Engineer: Which surface of the ATP synthase epsilon chain from Ponticaulis does this antibody Fv cover?

Target: MSDAKLNFSLVSPARELFSGQVDHVIAPGSEGEFGVLPNHAPFMSTLRSGRVRIIDGNEVHRYFVHGGFADVTPEGLTILAEEAIRLEDLNEEGIREAITKAEIARSQAGDDKVAQFKAEGDIQRLKAQLEALSEAHH

Starting heavy and light chains: VH: EVQLVESGPGLVQPSQSLSITCTVSGFDLNDYLFHWVRQSPGKGLEWLGVIIGEPYKKYNAAFISRLSITKDNSKSQVFFKMNSLQPNDTAVYYCDRFSFYYGEEHYWGQGTLVTVSA VL: DVLMTQSPLSLPVSLGDQASISCRSSQTVLRSDGNNLLEWYLQKPGQSPKLLIYKSSNRMYGVPDRFSGSGSGTDFTLKISRVEAEDLGVYYCFQFYQIPLTFGGGTKLEIK

Predicted starting complex, target first:
């Protein structure tokens, strides 16, 4: 086994949220969680919403990722995300309040199908954040 | 209201470069991914590439040698450049706001026709 | 690359007929959460494509219930139970399971 580090970047439309050499990354792949080590075979896959764990020695950095995909090349791993938030910055009570507000917005939309569609999308995204938090911080 | 408007040259001479500007409104450019798609009578719809942020872009391999996608957040604009055009590059070119997450809306511009003279 | 094969390429109909359009992908587009990353679009003359069906079977808001999508994995079908004049145009299937994103070749629904 190589003792090389994995070059890793987590990128959103606005900015690069993480960049560095790390030991490995665990991501919420389309076929389940998958791990990427240095010199992993190339592939590309869309991601489900969920947590990304970035492991470097004794440090673990955790992000919630929504709307992304993983791009593994010989140069390393890039995870592209439409939304990425550090898990430690998420607040369970705040998320539950936001879900409640979105559920109210859905119910108050009446026949406004655009508002219903948007509220349903927000609810699904927020529930995925809550699920990522409930999956134990390890 | 979400809008995407492409502005391009209309007519391009063979071997010249194509530049198209997509001007967006109704949302923050920083929150979304942008794709370019073209449509030609012979080949239908072809995905050309995506820009996530300035360090990361992914291009269709068939076009990678001549494509450049950039954006300017302060102008609410996404830019498309393609070099070495030939007559078979004649197509309607679209910029699209598209999410990899299901349930998000897919917004298309109206498209801009680019004709490469024979 | 995921190749998307549509059939038929042209589908002449009379108003009120049923229409059925097939789309087959060269590999699965089913994500581990149970969702097929497959969409159906309608493009009317002079317009950009418009989303009709997402996740293989869910109608977008404003899409009449005469449209229905079905299938999973690699084989997908769009059905129109009673064709109306506003339904004429070219239908495309589209996958976003992997890059490059790819479209089917299109099916032109037109009057006999």
């Amino acid at each position: 086994m190589s003792d090389a580090k994995l070059n890793f970047s987590l990128v959103s439309p606005a900015r690069e949220l993480f960049s560095g050499q790390v030991d490995h990354v665990i991501a919420p792949g389309s076929e389940g969680e998958f791990g990427v080590l240095p010199n992993h075979a190339p592939f590309m896959s869309t991601l489900r919403s969920g947590r990304v764990r970035i492991i470097d020695g004794n440090e673990v950095h955790r992000y919630f990722v929504h709307g992304g995909f993983a791009d593994v090349t010989p140069e390393g791993l890039t995870i592209l995300a439409e939304e990425a938030i550090r898990l430690e910055d998420l607040n369970e009570e705040g998320i539950r309040e936001a879900i409640t507000k979105a559920e109210i917005a859905r119910s108050q939309a009446g026949d406004d199908k655009v508002a219903q569609f948007k509220a349903e999308g927000d609810i699904q995204r927020l529930k995925a954040q809550l699920e990522a938090l409930s999956e134990a911080h390890h | 209201e979400v809008q995407l408007v492409e502005s391009g040259p209309g007519l391009v001479q063979p071997s010249q470069s194509l530049s198209i500007t997509c001007t967006v409104s109704g949302f923050d450019l920083n929150d979304y991914l942008f794709h370019w798609v073209r449509q030609s009578p012979g080949k239908g719809l072809e995905w050309l590439g995506v820009i996530i942020g300035e360090p990361y872009k992914k291009y269709n391999a068939a076009f990678i040698s001549r494509l450049s996608i950039t954006k300017d957040n302060s102008k609410s604009q996404v830019f498309f450049k393609m070099n070495s055009l030939q007559p078979n590059d004649t197509a309607v070119y679209y910029c699209d706001r598209f999410s990899f997450y299901y349930g998000e809306e897919h917004y298309w511009g109206q498209g801009t026709l680019v004709t490469v003279s024979a | 690359d995921v190749l998307m094969t549509q059939s038929p390429l042209s589908l002449p109909v009379s108003l009120g007929d049923q229409a059925s359009i097939s789309c087959r992908s060269s590999q699965t587009v089913l994500r581990s959460d149970g969702n097929n990353l497959l969409e159906w679009y309608l493009q009317k003359p002079g317009q950009s494509p418009k989303l009709l069906i997402y996740k293989s079977s869910n109608r977008m808001y404003g899409v009449p219930d005469r449209f229905s999508g079905s299938g999973s994995g690699t084989d997908f079908t769009l059905k129109i139970s009673r064709v109306e004049a506003e339904d004429l145009g070219v239908y495309y299937c589209f996958q976003f399971y992997q890059i490059p994103l790819t479209f089917g070749g299109g099916t032109k629904l037109e009057i006999k």

Analyst: It covers a strand face bearing the target's M44, F69, L80 and E82, the neighboring loops, and a helix around F117. Numbering runs sequentially along each chain, without an antibody scheme. All structures and binding effects here are computed from a model of the interface, not measured.

Engineer: What does the first trial, light-chain Y61→R + I99→L, do to the starting design?

Analyst: It is predicted to impair binding severely. Light-chain Y61, in CDR-L2, originally rests on the target's K113, V114 and F117, while I99, in CDR-L3, meets M44 and F69. Arginine beside a lysine could be unfavorable, but the variant has no reliable pose, and neither swap can be singled out.

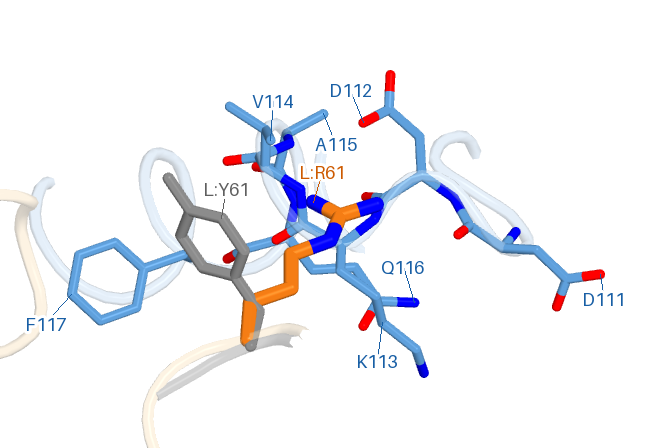
Light-chain Y61→R, overlaid on the earlier pose near target K113, V114 and F117, with the old side chain gray, the new orange and target residues blue. Dashes in these pictures mark polar contacts in a single prediction; the description keeps to bonds found in a majority of the models.

Engineer: How about heavy-chain Y32→F + Y101→P?

Analyst: This pair is predicted to impair binding greatly. Heavy-chain Y32, in CDR-H1, only grazes the target's P13, whereas Y101, in CDR-H3, lies against S49 and H66. Proline removes an aromatic ring and constrains the backbone, a plausible cost, though the variant's placement is too uncertain to confirm it.

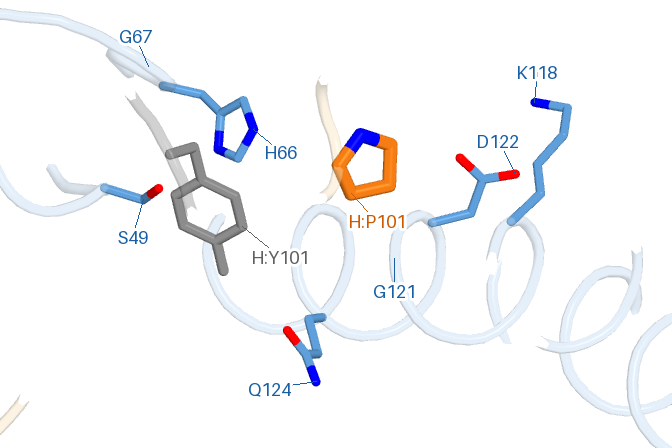
Heavy-chain Y101→P, overlaid on the earlier pose near target S49, H66 and G67.

Engineer: And heavy-chain L33→F + light-chain S32→A?

Analyst: Together they are predicted to improve binding greatly, and both enter the running best. In CDR-H1, leucine packs only against the target's E82, while phenylalanine reaches P13, G68, F69, L80, A81 and E82. Its broad ring seems well suited to this largely nonpolar patch. Heavy-chain V50 and K58 also gain contact with F69.

In CDR-L1, light-chain A32 gives up serine's side-chain hydrogen bonds to the target backbone at G29, S30 and G32, but keeps the backbone bond to S30 and packing on E31. This trial cannot divide the credit between the swaps.

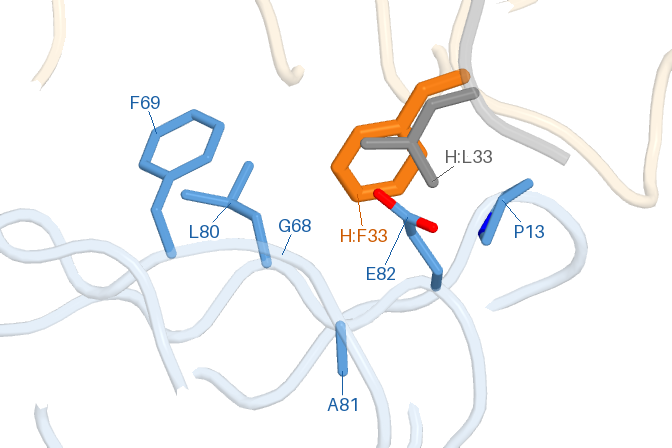
Heavy-chain L33→F among target P13, G68, F69, L80, A81 and E82.

Engineer: What comes of heavy-chain D31→N + G103→Y?

Analyst: The combination is predicted to impair binding relative to the running best. Heavy-chain position 31, in CDR-H1, stays at the fringe near the target's P13. In CDR-H3, tyrosine turns glycine's faint helix contact into packing on F117, G121 and Q124, but heavy-chain Y101 loses E82. Added contact at the edge may come at the center's expense.

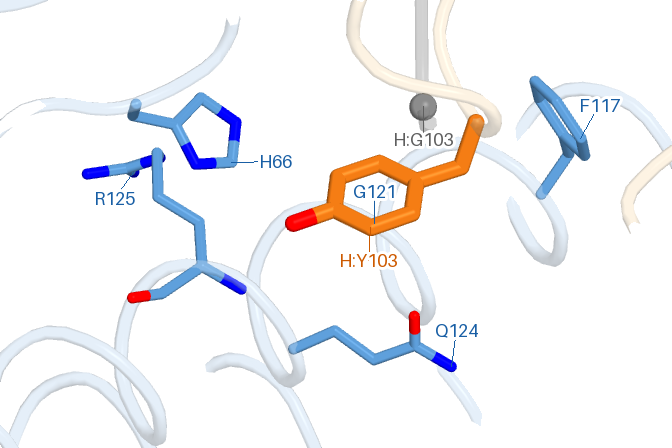
Heavy-chain G103→Y beside target F117, G121 and Q124.

Engineer: Where does heavy-chain I52→L + Y101→F lead?

Analyst: Conservative as they look, these swaps are predicted to impair binding sharply. In the running best, heavy-chain I52, in CDR-H2, fits against the target's P13, F69 and L80, and Y101 against H66, G67 and E82. Altered branching or the missing hydroxyl could matter, but no dependable pose emerges to distinguish them.

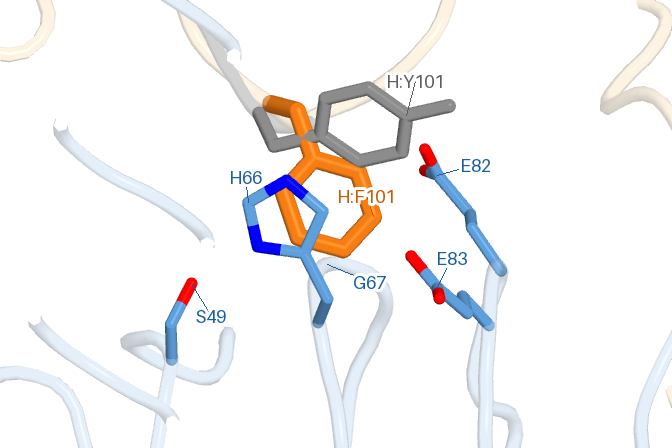
Heavy-chain Y101→F, overlaid on the earlier pose near target H66, G67 and E82.

Engineer: What about heavy-chain G103→E alone?

Analyst: It is predicted to impair binding heavily. The new glutamate and neighboring heavy-chain E104 pack on the target's F117, but heavy-chain F33 loses G68, and V50 and K58 lose F69. Glycine permits backbone shapes that other residues resist, so replacing it may shift the loop and unsettle the central fit.

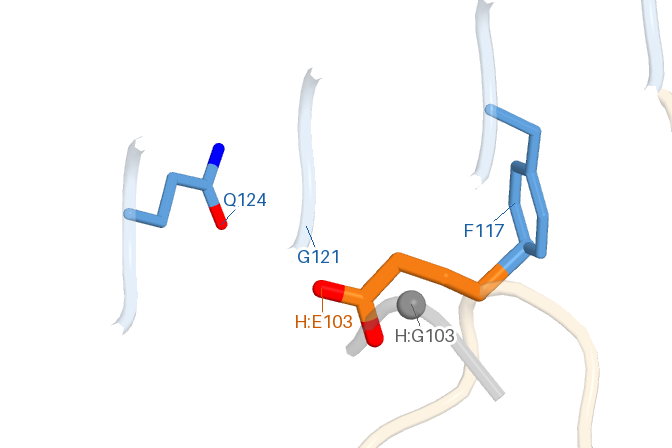
Heavy-chain G103→E near target F117, G121 and Q124.

Engineer: How does light-chain L37→Y fare?

Analyst: This CDR-L1 swap is predicted to impair binding by a wide margin. Leucine just brushes the target's T46, and tyrosine merely extends that light contact to L47 and R48. Meanwhile heavy-chain F33 and F100 lose G68, and V50 loses F69. The larger ring may nudge the heavy chain out of position.

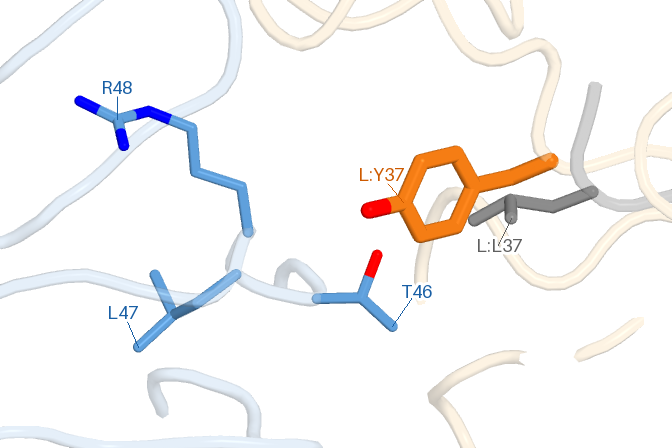
Light-chain L37→Y near target T46, L47 and R48.

Engineer: What happens with heavy-chain F100→I?

Analyst: That swap is predicted to impair binding greatly. This CDR-H3 phenylalanine spans the target's T46, G67, G68, F69 and E82. Isoleucine keeps the backbone hydrogen bond to E82 but packs only on the glycines, and nearby heavy-chain contacts drop away too. Hydrophobicity alone seems insufficient without the ring's reach and flat shape.

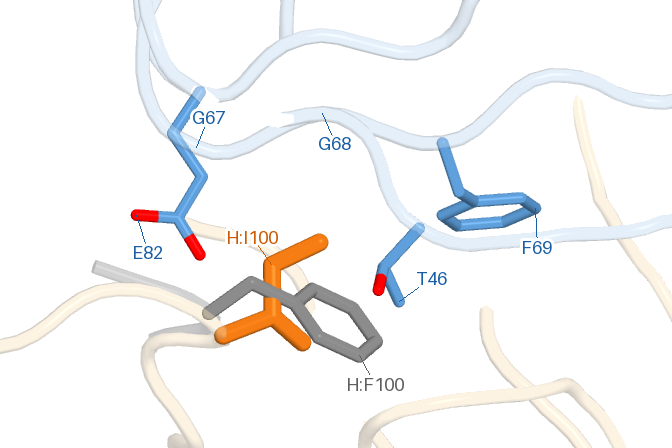
Heavy-chain F100→I among target T46, G67, G68, F69 and E82.

Engineer: And heavy-chain F33→M?

Analyst: Methionine is predicted to impair binding. It holds on to the target's L80, A81 and E82 but lets go of P13, G68 and F69. As a lone swap, it supports the idea that phenylalanine contributes here, probably by covering more of the patch than a slender, flexible chain can.

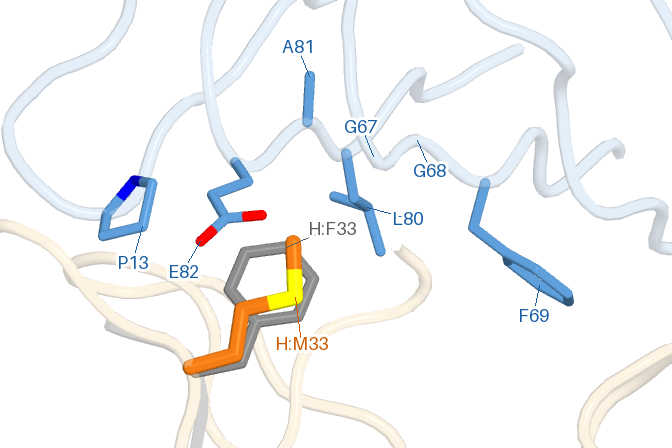
Heavy-chain F33→M among target P13, G68, F69, L80, A81 and E82.

Engineer: What is the outcome for heavy-chain F33→Y + I52→Y?

Analyst: The two tyrosines are predicted to impair binding severely. Both original residues share the target's P13, F69 and L80, so extra bulk and hydroxyl groups might crowd that nonpolar spot. This remains an inference, since the model cannot place the variant with confidence.

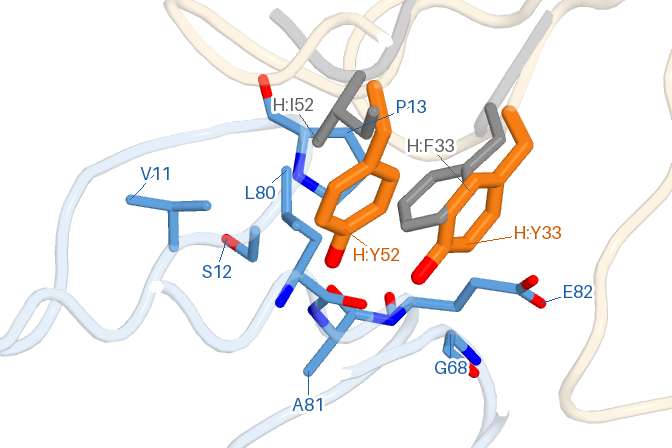
Heavy-chain F33→Y + I52→Y, overlaid on the earlier pose near target P13, G68 and L80.

Engineer: How about heavy-chain F100→Y + light-chain Y54→G?

Analyst: This trial is predicted to impair binding drastically and yields no trustworthy pose. One swap adds a hydroxyl to the ring lying by the target's G67, G68 and F69. The other strips away a framework ring that rests on F117. Either could be responsible.

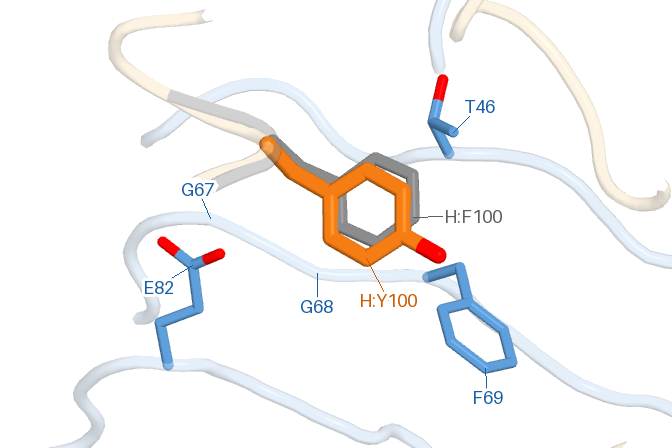
Heavy-chain F100→Y near target T46, G68, F69 and E82.

Engineer: What does heavy-chain G103→A do?

Analyst: Even one added methyl group is predicted to impair binding greatly. Alanine makes no consistent target contact. Heavy-chain Y102 gains a hydrogen bond to the target's G121 backbone, but heavy-chain F33 loses G68, and V50 and I52 lose F69. With tyrosine and glutamate also appearing in poorer designs, glycine's backbone freedom is a likelier explanation than size alone.

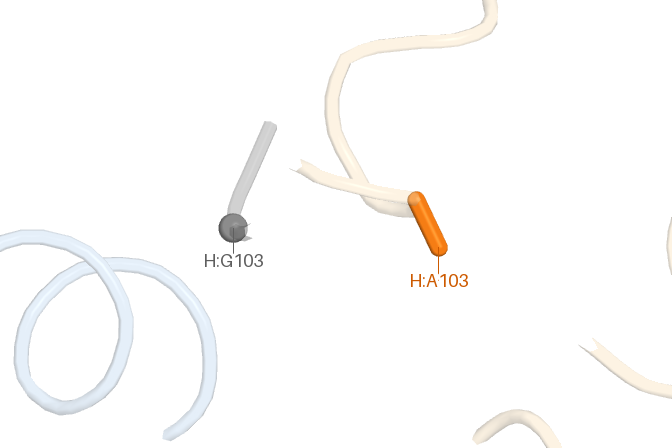
Heavy-chain G103→A, with the old binder overlaid on the new pose and no target residue close enough to draw.

Engineer: And heavy-chain E104→Y?

Analyst: It is predicted to impair binding substantially. In CDR-H3, glutamate skims the target's F117 and K118, while tyrosine packs against F117. However, light-chain Y61 loses F117 and heavy-chain Y101 loses E82. The new ring may displace an existing partner, and it also removes a negative charge near K118.

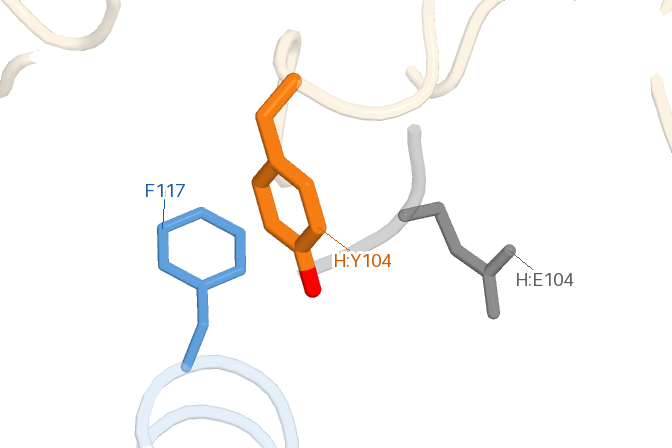
Heavy-chain E104→Y beside target F117, with the old binder overlaid on the new pose.

Engineer: What follows from heavy-chain D31→L?

Analyst: Leucine is predicted to improve binding and joins the running best. Like aspartate, it makes only glancing contact with the target's P13 and E82, although elsewhere light-chain D33 gains packing on R48. The local contacts do not explain the gain. Removing a negative charge near E82 might help, and the earlier asparagine cannot test that because it came with another swap.

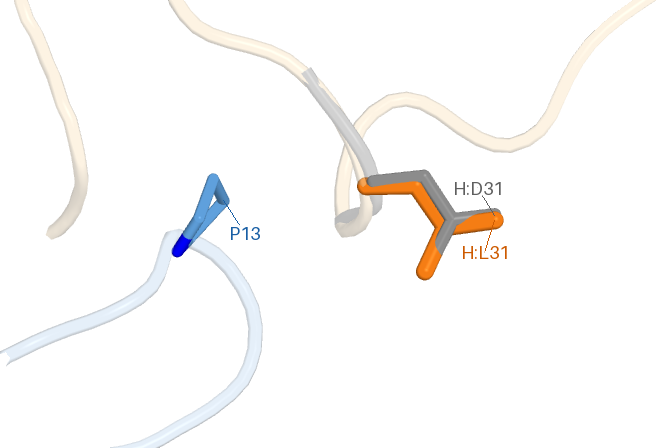
Heavy-chain D31→L near target P13.

Engineer: What about heavy-chain E104→D + light-chain I99→L?

Analyst: The pair is predicted to impair binding greatly against the updated running best. The shorter aspartate still grazes the target's F117 but no longer K118, and leucine retains M44 and F69. Heavy-chain S99 gains a hydrogen bond to E82, while heavy-chain F100 loses its packing there and light-chain D33 loses R48. Light-chain I99→L appears in two much poorer designs, but never alone, so its role is unresolved.

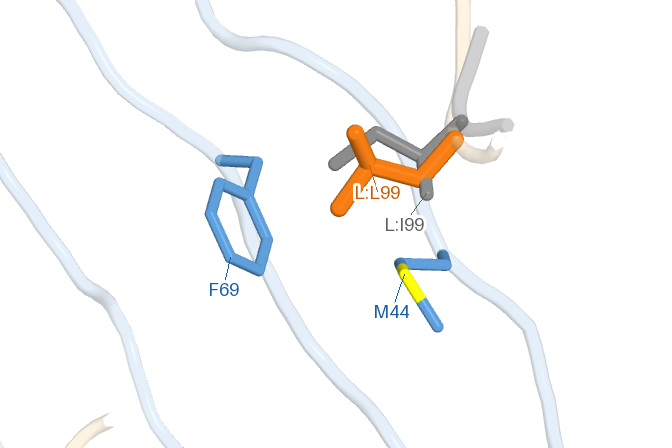
Light-chain I99→L against target M44 and F69.

Engineer: How does heavy-chain N30→S turn out?

Analyst: It is predicted to leave binding about the same, so the running best keeps asparagine. Serine loses this CDR-H1 position's packing on the target's A14 but preserves the backbone-to-backbone hydrogen bond, which suggests the side chain matters little.

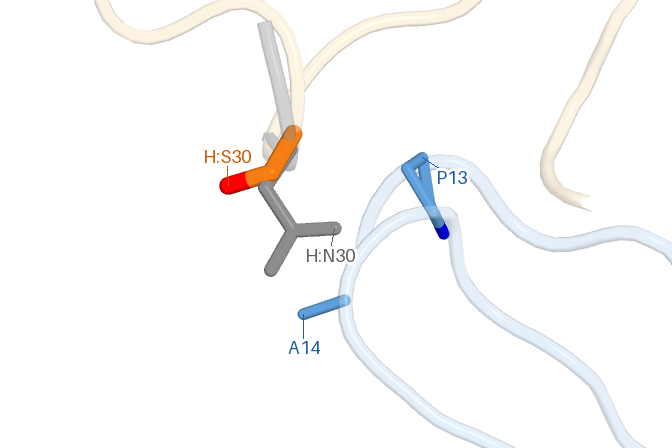
Heavy-chain N30→S beside target P13 and A14.

Engineer: Which design is best overall?

Analyst: The one carrying heavy-chain D31→L + L33→F + light-chain S32→A. It is predicted to bind far better than the start, with a confidently modelled interface.

Final sequences: VH: EVQLVESGPGLVQPSQSLSITCTVSGFDLNLYFFHWVRQSPGKGLEWLGVIIGEPYKKYNAAFISRLSITKDNSKSQVFFKMNSLQPNDTAVYYCDRFSFYYGEEHYWGQGTLVTVSA VL: DVLMTQSPLSLPVSLGDQASISCRSSQTVLRADGNNLLEWYLQKPGQSPKLLIYKSSNRMYGVPDRFSGSGSGTDFTLKISRVEAEDLGVYYCFQFYQIPLTFGGGTKLEIK

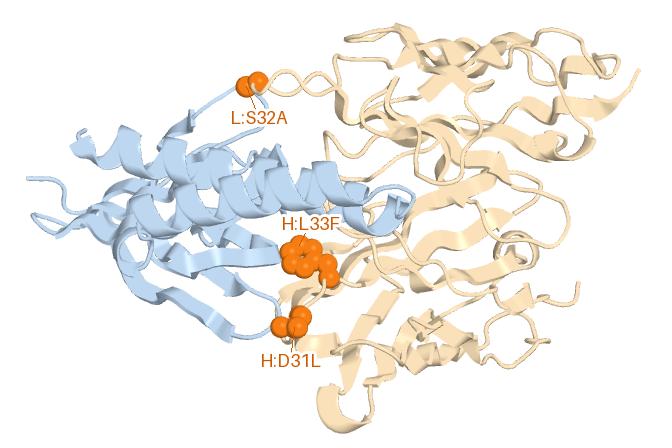
The whole final complex, with the target pale blue, the binder pale orange and side chains that differ from the start as orange spheres.

Engineer: What does this target want from a binder?

Analyst: The predictions favor close nonpolar packing around the target's P13, G68, F69 and L80. Phenylalanines at heavy-chain 33 and 100 have the clearest support, flanked by heavy-chain V50 and I52 and light-chain I99. Polar links surround them: heavy-chain F100's backbone bonds to the target's E82, Y101 to E83 and Y56 to E16, while K58 forms a salt bridge with D71. Light-chain Y54, M60 and Y61 cover the target's F117, though none is tested alone.

At the margins, the predictions favor glycine at heavy-chain 103, glutamate at 104, and leucine at heavy-chain 31 and light-chain 37, while heavy-chain 30 tolerates serine. They argue against replacing the central rings with aliphatic chains, and against adding bulk at the rim when it costs packing in the center.